# Nanobody design against a bacterial Tox-PL-2 domain-containing protein

The target was a bacterial Tox-PL-2 domain-containing protein: MVKLNDSQIYQEISKIVNQFELYQCYECAKAVMQWLTDNKIEGKVIELRTRYHDEDYIISDRIGNDQSITTNGKHYGVEVRGRVFDNLSVEGMTRENWLKDFHCQSEEFIITEVGE

The starting nanobody, numbered sequentially like the target: QVQLVESGGALVQPGGSLRLSCAASGFTAGSILDRWYRQAPGKEREWVAGISGRTGHKSYEDSVKGRFTISRDDARNTVYLQMNSLKPEDTAVYYCAKLYFDLSGKPQPYWGQGTQVTVSS

The two are predicted to dock like this:
């Protein structure tokens, strides 16, 4: 069993997230969580959801074509060792910056954490 | 009718600085998000920087972090892009955009005409 340091963990997660396209955030999160589980590293899925039912679209500051990153008002990332990773960029972000990255019509979101 | 006019584009030497302006007219309410984009010849338009209309939160594309600064002057209805330490790779037409969400919550950009920035020795 090889023990990975944080930098090595981030590098491996970056390789995983880079395989996923726009609209594949849930699949990306599942793949990252599977890798973490296989390596006995703790992580958690962060669900970002628009507060209001009729707000299906979210904009990310990281996606420059003004395209919504979702069609159902939900987005997922995985937090591990102080960084949140998703399918929108290869590098992780702090939880604070990750949450500030998103916009919807009301600017109101509900954050749900799932499993370690 | 909404209008966005970029200005400040010029020819500059590597390492130089420019300040771009995006003056807005005809707007009755603030945008949700103001952004700068750029497009080099033969390339797709890429996002450069953004500032939230509600929170003032600023975000940047990785290659310009630490060199470019977006800001907003609400009294003049103008958004700025301060560009320092310019590189030949920054050569592009720079566009500003104001993003609004329509009634269905979809983002709708309003674009300016663009201003040319050329970084060349």
């Amino acid at each position: 069993m090889v023990k990975l340091n944080d930098s090595q963990i981030y590098q491996e997660i970056s390789k995983i997230v880079n395989q996923f396209e726009l609209y594949q955030c849930y699949e990306c999160a599942k793949a990252v969580m599977q890798w973490l589980t296989d390596n006995k590293i703790e992580g958690k899925v962060i669900e970002l959801r628009t507060r209001y039912h009729d707000e299906d679209y979210i904009i990310s500051d990281r996606i420059g074509n003004d395209q919504s990153i979702t069609t159902n008002g939900k987005h997922y990332g995985v937090e591990v060792r102080g960084r949140v990773f998703d399918n929108l960029s290869v590098e992780g972000m702090t939880r604070e910056n990750w949450l500030k990255d998103f916009h919807c019509q009301s600017e109101e979101f509900i954050i749900t954490e799932v499993g370690e | 009718q909404v209008q966005l006019v970029e200005s400040g584009g010029a020819l500059v030497q590597p390492g130089g600085s420019l300040r771009l302006s995006c003056a807005a007219s005809g707007f009755t309410a603030g945008s949700i998000l103001d952004r700068w984009y750029r497009q080099a010849p033969g390339k797709e338009r890429e996002w450069v920087a953004g500032i939230s209309g509600r929170t003032g939160h600023k975000s940047y594309e990785d290659s310009v972090k630490g060199r470019f600064t977006i800001s907003r002057d609400d009294a003049r209805n103008t958004v700025y892009l301060q560009m320092n330490s310019l590189k030949p790779e920054d050569t592009a037409v720079y566009y500003c955009a104001k993003l609004y969400f329509d009634l269905s919550g979809k983002p709708q950009p309003y674009w300016g005409q663009g201003t040319q920035v050329t970084v060349s020795s």

All structures and binding outcomes described here were computed, not measured.

## R35 and the CDR2 and CDR3 contacts

The first variant made two changes in the binder, R35→I and R54→N. In CDR1, R35 had hydrogen-bonded to the backbone of target S60 and I63 and formed a salt bridge with target D66, while R54 in CDR2 had rested against target E107. The pair was expected to hurt binding, and no reliable pose emerged. Removing positive charges opposite an acidic surface was a plausible cause.

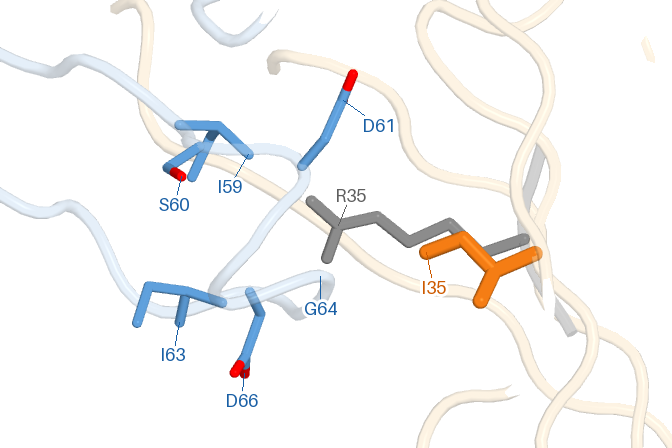
R35→I near target S60, I63 and D66, with the old side chain in gray, the new one in orange and target residues in blue. Each close-up shows one of several predicted models, with close polar atoms joined by dashes; the description keeps to bonds found in a majority of the models.

Next came R54→K and K106→R, at binder positions that had touched target E107 and Y57, respectively. These were expected to make little difference. K54 still lay against target E107, R106 added a hydrogen bond to target Y57, and binder R35 gained one to the backbone of target N65. Both swaps preserved charge, which may explain the tolerance. The starting design remained the parent.

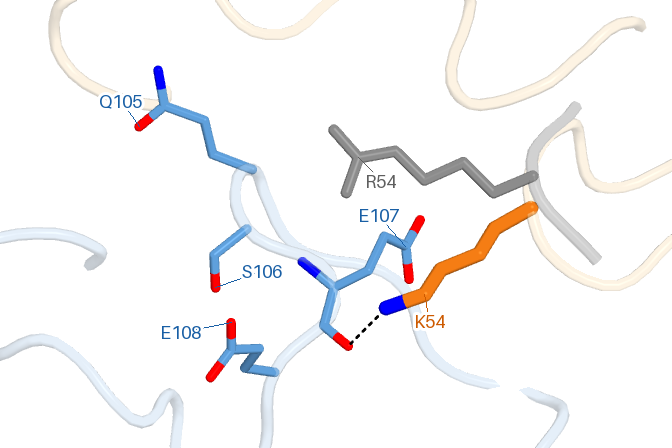
R54→K beside target S106, E107 and E108.

Another variant combined I32→T, R54→Y, F101→R and G105→E. Binder F101 had nestled against target I59, H103, C104 and Q105, and R54 against target E107. I32 had only grazed target E107, and G105 target Y57 and Q105. The set was expected to hurt. It could not be placed reliably, and losing the well-packed phenyl ring was one suspect among several.

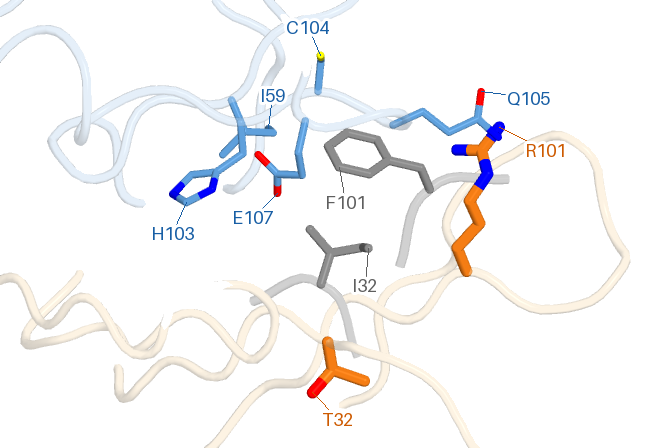
F101→R and I32→T laid onto the parent's pose, near target I59, H103, Q105 and E107.

R35→N and G105→L replaced the binder arginine that held target S60, I63 and D66, and the glycine skimming target Y57 and Q105. This too was expected to hurt, with no dependable model of the complex. Asparagine can form hydrogen bonds, but probably lacked the necessary reach and charge.

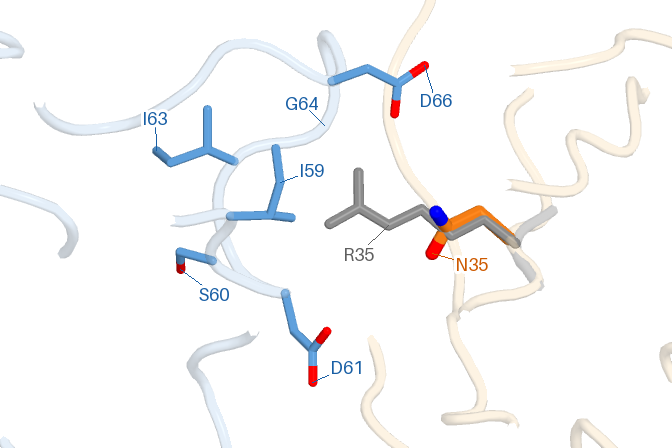
R35→N laid onto the parent's pose, near target S60, I63 and D66.

R54→K returned with L99→I, L103→E and P107→A. In that order, the old binder residues had touched target E107, D66, Q105 (faintly) and I59. Together the changes were expected to hurt, and the binding mode became uncertain. Since K54 had been tolerated earlier, the CDR3 changes seemed likelier causes.

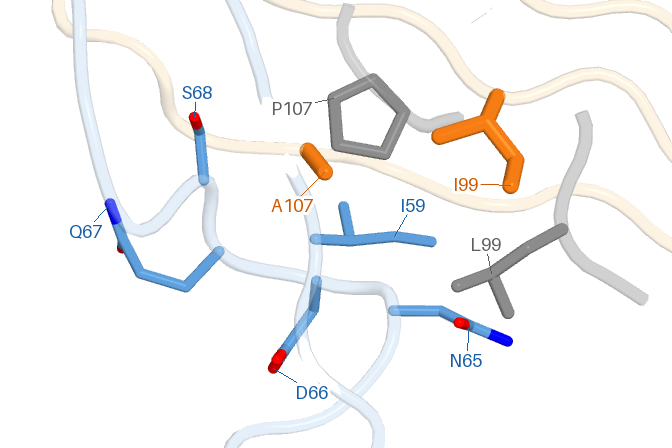
P107→A and L99→I near target I59 and D66.

R35→H was then tried alone, at the binder's link to target S60, I63 and D66. The single change was expected to hurt and left no convincing pose. Histidine is shorter and mostly neutral, so it likely could not replace a guanidinium group that engaged backbone carbonyls and a carboxylate at once.

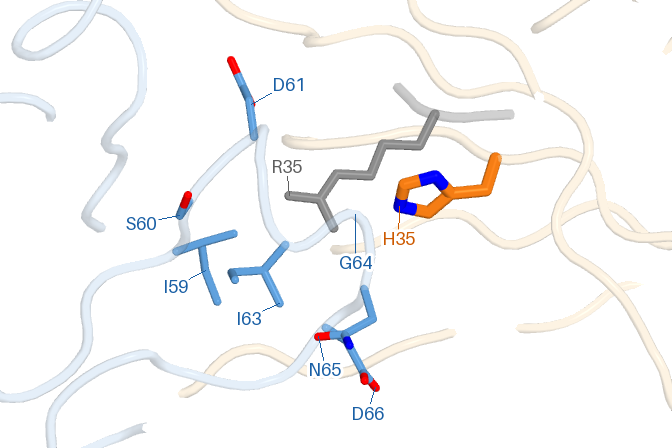
R35→H near target S60, I63 and D66.

With R54→S and K106→I, the binder exchanged the basic residues lying against target E107 and Y57. The combination was expected to hurt. No trustworthy contacts could be read, though weaker attraction to the acidic target was a reasonable guess.

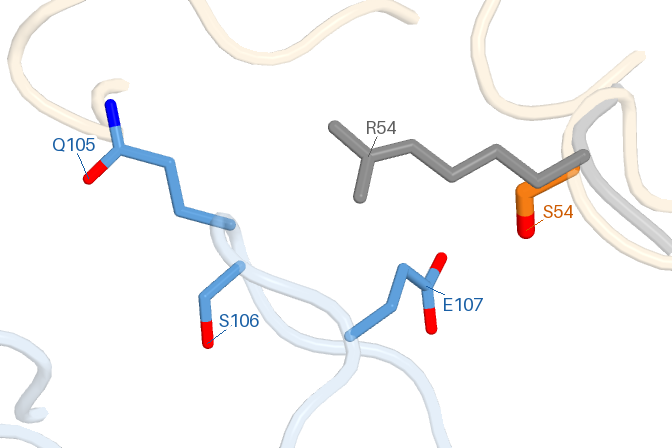
R54→S laid onto the parent's pose, beside target Q105, S106 and E107.

## CDR3 along target Y57 and D66

S104→W and K106→W put two tryptophans in CDR3, where S104 had brushed target D54 and Y57 and K106 had leaned on that same tyrosine. They were expected to hurt, and no clear pose was found. The large rings may have crowded the loop, or the lysine's charge may have been missed.

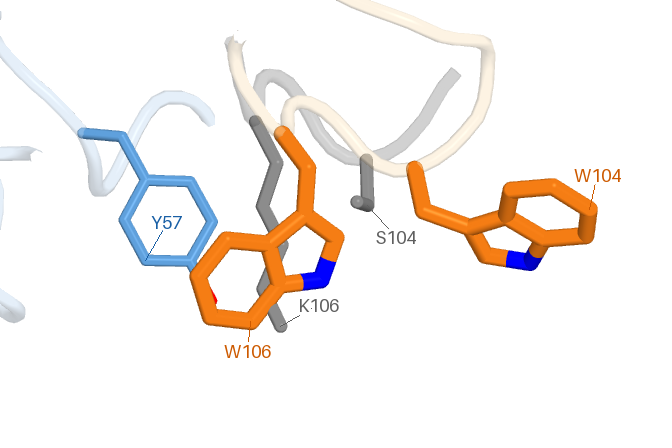
K106→W and S104→W beside target Y57.

P109→Q changed only a binder proline that had sat against target D66. It was expected to help, and this variant became the parent. Q109 kept that contact, and binder R35 gained a hydrogen bond to the backbone of target N65. However, binder R35 and Y37 lost their polar links to target D66, and binder F101 left target H103. The contacts did not readily explain the gain; freeing the backbone from proline may have let the loop settle better.

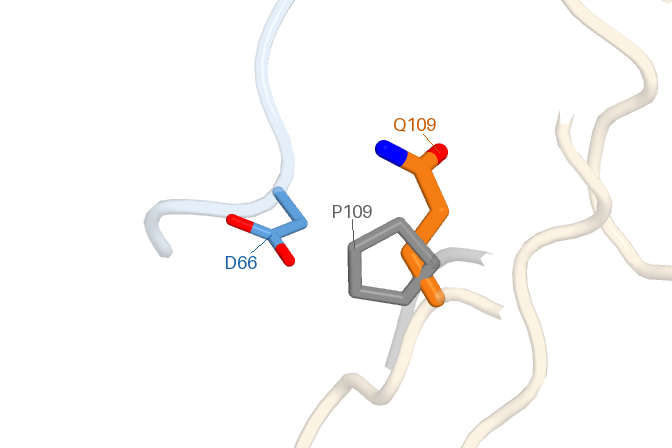
P109→Q beside target D66.

On this parent came R35→K, S52→A, R54→K and G105→I. Binder R35 had bonded to the backbone of target N65 and R54 had touched target E107, while S52 had only skimmed target H103, and G105 target Y57 and Q105. The variant was expected to hurt badly. It gave no reliable pose despite keeping its charges, suggesting that position 35 needed arginine's shape too, although the other changes could have contributed.

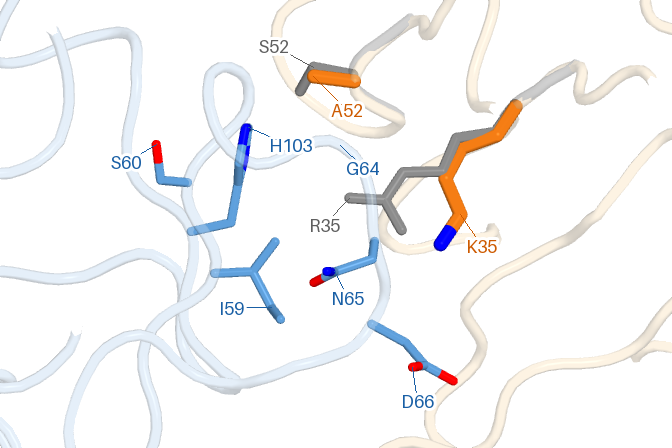
R35→K and S52→A laid onto the parent's pose, near target N65, D66 and H103.

The next variant carried G53→R, R54→K, L99→I and Q109→E. Binder G53 had lacked a steady partner; R54 had touched target E107, L99 target I59 and D66, and Q109 target D66. The set was expected neither to help nor to hurt, and was not kept. R53 found no partner either, and I99 touched only target I59. Binder K54 hydrogen-bonded to the backbone of target S106, and binder S52 to target E107. E109 made a backbone hydrogen bond with target D66 but brought like charges together, perhaps cancelling the gains.

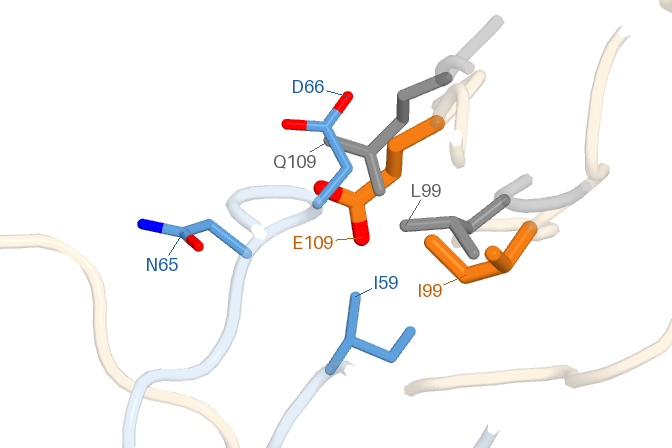
Q109→E and L99→I near target I59, N65 and D66.

R54→K was also combined with L99→V, G105→N and K106→R. Binder R54 had met target E107, L99 target I59 and D66, and K106 target Y57, with G105 scarcely reaching target Y57 and Q105. This combination was expected to help, and all four changes passed into the new parent. N105 hydrogen-bonded to the backbone of target D54 and lay against target Q105. K54 touched target S106 and E107, V99 target I59, and R106 target Y57, while binder S52 bonded to target E107. The asparagine's new foothold was an appealing explanation, but it was never tested alone.

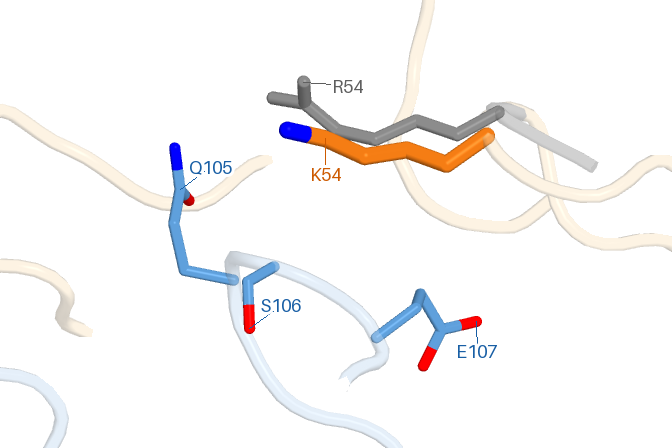
R54→K near target Q105, S106 and E107, with the old binder laid onto the new pose.

## Around target E107 and I59

I32→S, R35→N, S52→H and H57→Q followed. In the parent, I32 had touched target E107, S52 had hydrogen-bonded to it, R35 had formed a salt bridge with target D61, and H57 had made no lasting contact. The changes were expected to hurt severely, and the complex could not be modelled with confidence. Disturbing the partners of both acidic residues was probably too much.

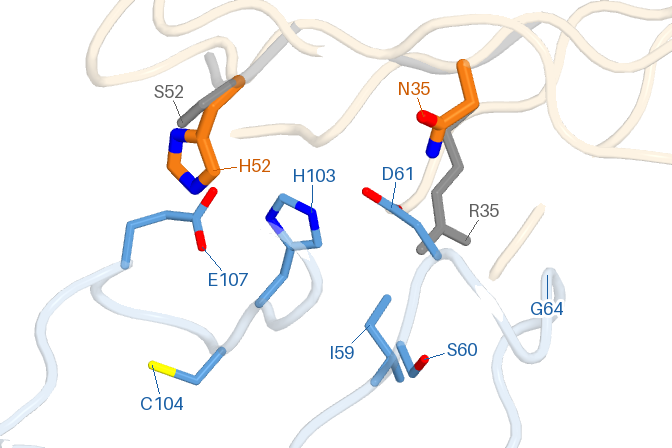
R35→N and S52→H laid onto the parent's pose, near target D61, H103 and E107.

P107→A, on its own, replaced a binder proline lying across target Y57, I59 and D66. It was expected to hurt a great deal, leaving no credible pose. In this parent, the ring's packing or stiffness apparently helped hold CDR3 on the target.

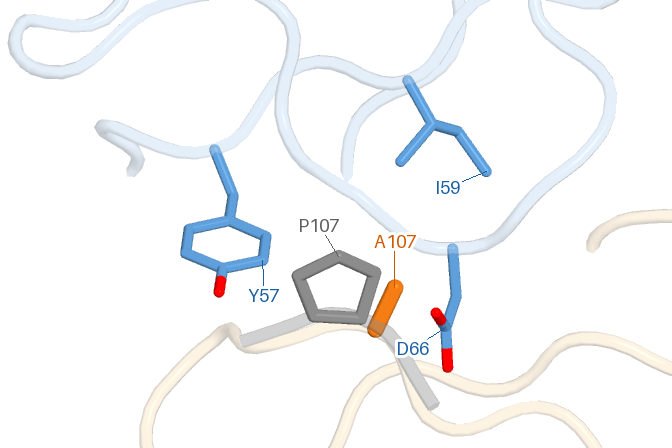
P107→A near target Y57, I59 and D66.

S52→R and V99→I altered the binder serine bonded to target E107 and the valine resting on target I59. The pair was expected to hurt substantially. I99 kept the valine's contact, while R52 bonded to the backbone of target K100 and lay against target H103. Binder W47 lost target D61, and binder K54 traded packing on target S106 for a hydrogen bond to its backbone. Losing the bond to target E107 may have mattered, as may the extra bulk at binder position 99.

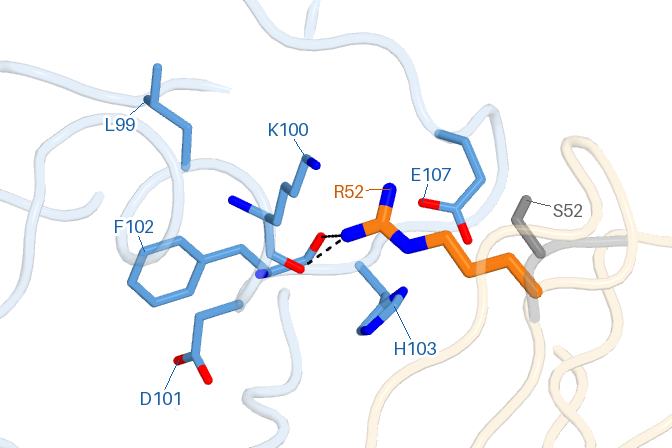
S52→R near target K100, H103 and E107.

S52→R was then paired with H57→Y, again replacing the serine bonded to target E107, along with a binder histidine that had no steady partner. This pairing was expected to help, and it became the parent. Here R52 formed a salt bridge with target E107, and binder K54 left target S106 and E107 to form one with target E108. Binder R35 gained a hydrogen bond to the backbone of target S60, and binder Y37 moved its bond from the backbone of target G64 to that of D61. Better charge pairing was the likely benefit. The new tyrosine made no stable contact, so any part it played was unexplained.

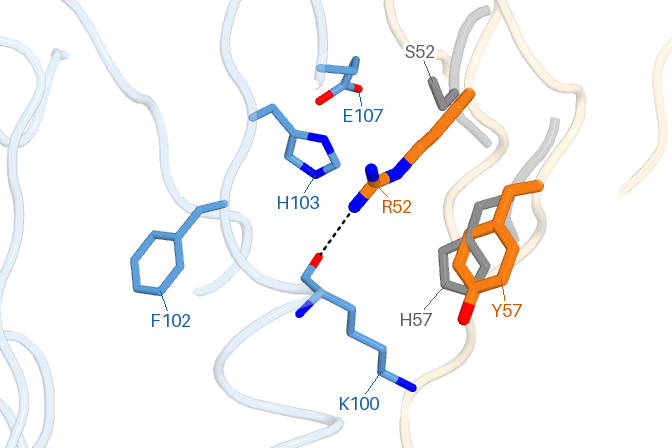
S52→R and H57→Y near target K100, F102, H103 and E107.

G53→R and P107→A came next. Binder G53 had no regular contact, whereas P107 still spanned target Y57, I59 and D66. Binding was expected to stay about the same, and the parent was retained. A107 kept target I59 and D66, R53 stayed unpaired, and binder R52 gained contact with target H103 and a bond to the backbone of target F102. Perhaps a better-anchored CDR2 made the proline dispensable, or the added charge compensated.

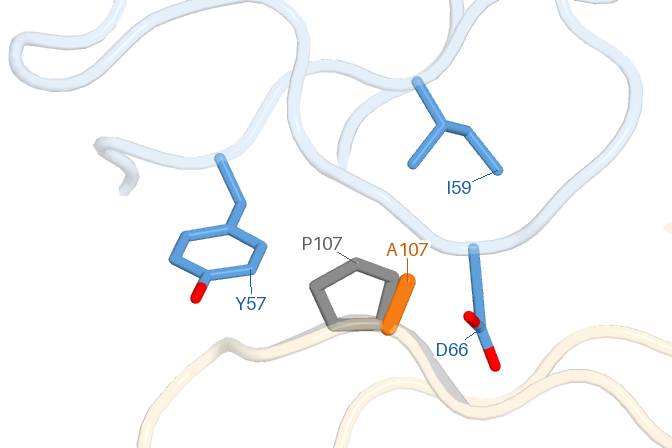
P107→A beside target Y57, I59 and D66.

## Target K100 and the acidic loops

A further variant held R52→K, S59→D, N105→L and Q108→H. Binder R52 had paired with target E107, S59 had touched target K100, and Q108 had grazed target D66. N105 had bonded to the backbone of target D54 and touched target E55. The set was expected to hurt considerably. K52 kept the salt bridge and H108 the faint contact, but D59 hardly reached target K100, and L105 lay against target D54, E55 and Q105 without a hydrogen bond. Binder I32, K54 and D62 also lost their links to target E107, E108 and N97, respectively. The cost may have been spread across these losses.

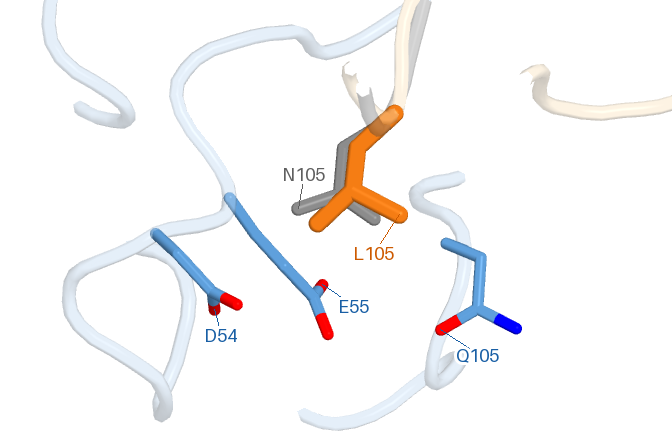
N105→L near target D54, E55 and Q105.

R35→T and S59→N replaced the binder arginine that held target D61 and the backbone of target S60, and the serine against target K100. These changes were expected to hurt greatly, and no reliable pose remained. Threonine was probably too short to do the arginine's job, though the two changes were not separated.

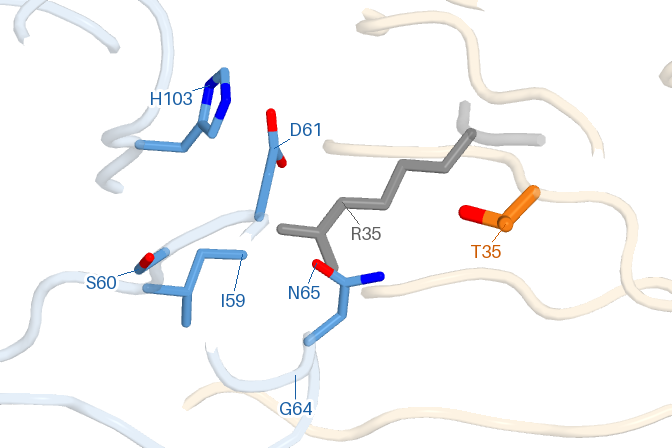
R35→T near target S60, D61 and G64.

## The whole interface

The best design was the variant that added S52→R and H57→Y to the earlier P109→Q, R54→K, L99→V, G105→N and K106→R. It was predicted to bind far better than the start, with moderate confidence in the modelled interface.

Its sequence: QVQLVESGGALVQPGGSLRLSCAASGFTAGSILDRWYRQAPGKEREWVAGIRGKTGYKSYEDSVKGRFTISRDDARNTVYLQMNSLKPEDTAVYYCAKVYFDLSNRPQQYWGQGTQVTVSS

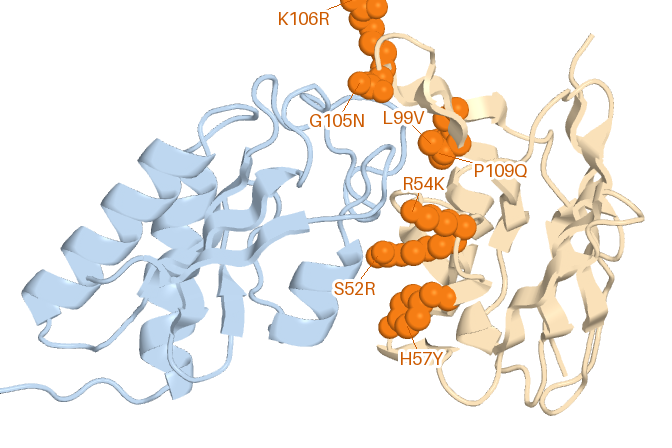
The final complex, with the target in pale blue, the binder in pale orange and side chains that differ from the start as orange spheres.

Above all, the predictions favored arginine at binder position 35, facing the backbone and aspartates of the target's S60–D66 stretch. Every variant that replaced it was expected to hurt, even one with lysine, though only histidine was tried alone. In CDR2 they favored basic side chains at 52 and 54 that could pair with target E107 and E108. Arginine at 52 accompanied a predicted gain when it reached target E107, and a large loss when it did not.

In CDR3, the favored binder had a compact hydrophobic residue at 99 against target I59, phenylalanine at 101 against target C104 and Q105, a hydrogen-bonding asparagine at 105 near target D54, and a basic residue at 106 against target Y57. Glutamine at 109, beside target D66, was the only change predicted to help in isolation. Proline was the safer choice at 107, since alanine was tolerated in just one setting.

The predictions argued against stripping positive charge from the binder's contact residues, replacing F101 with a charged side chain, or loading the CDR3 tip with tryptophans, although each of those cautions rested on variants with more than one change.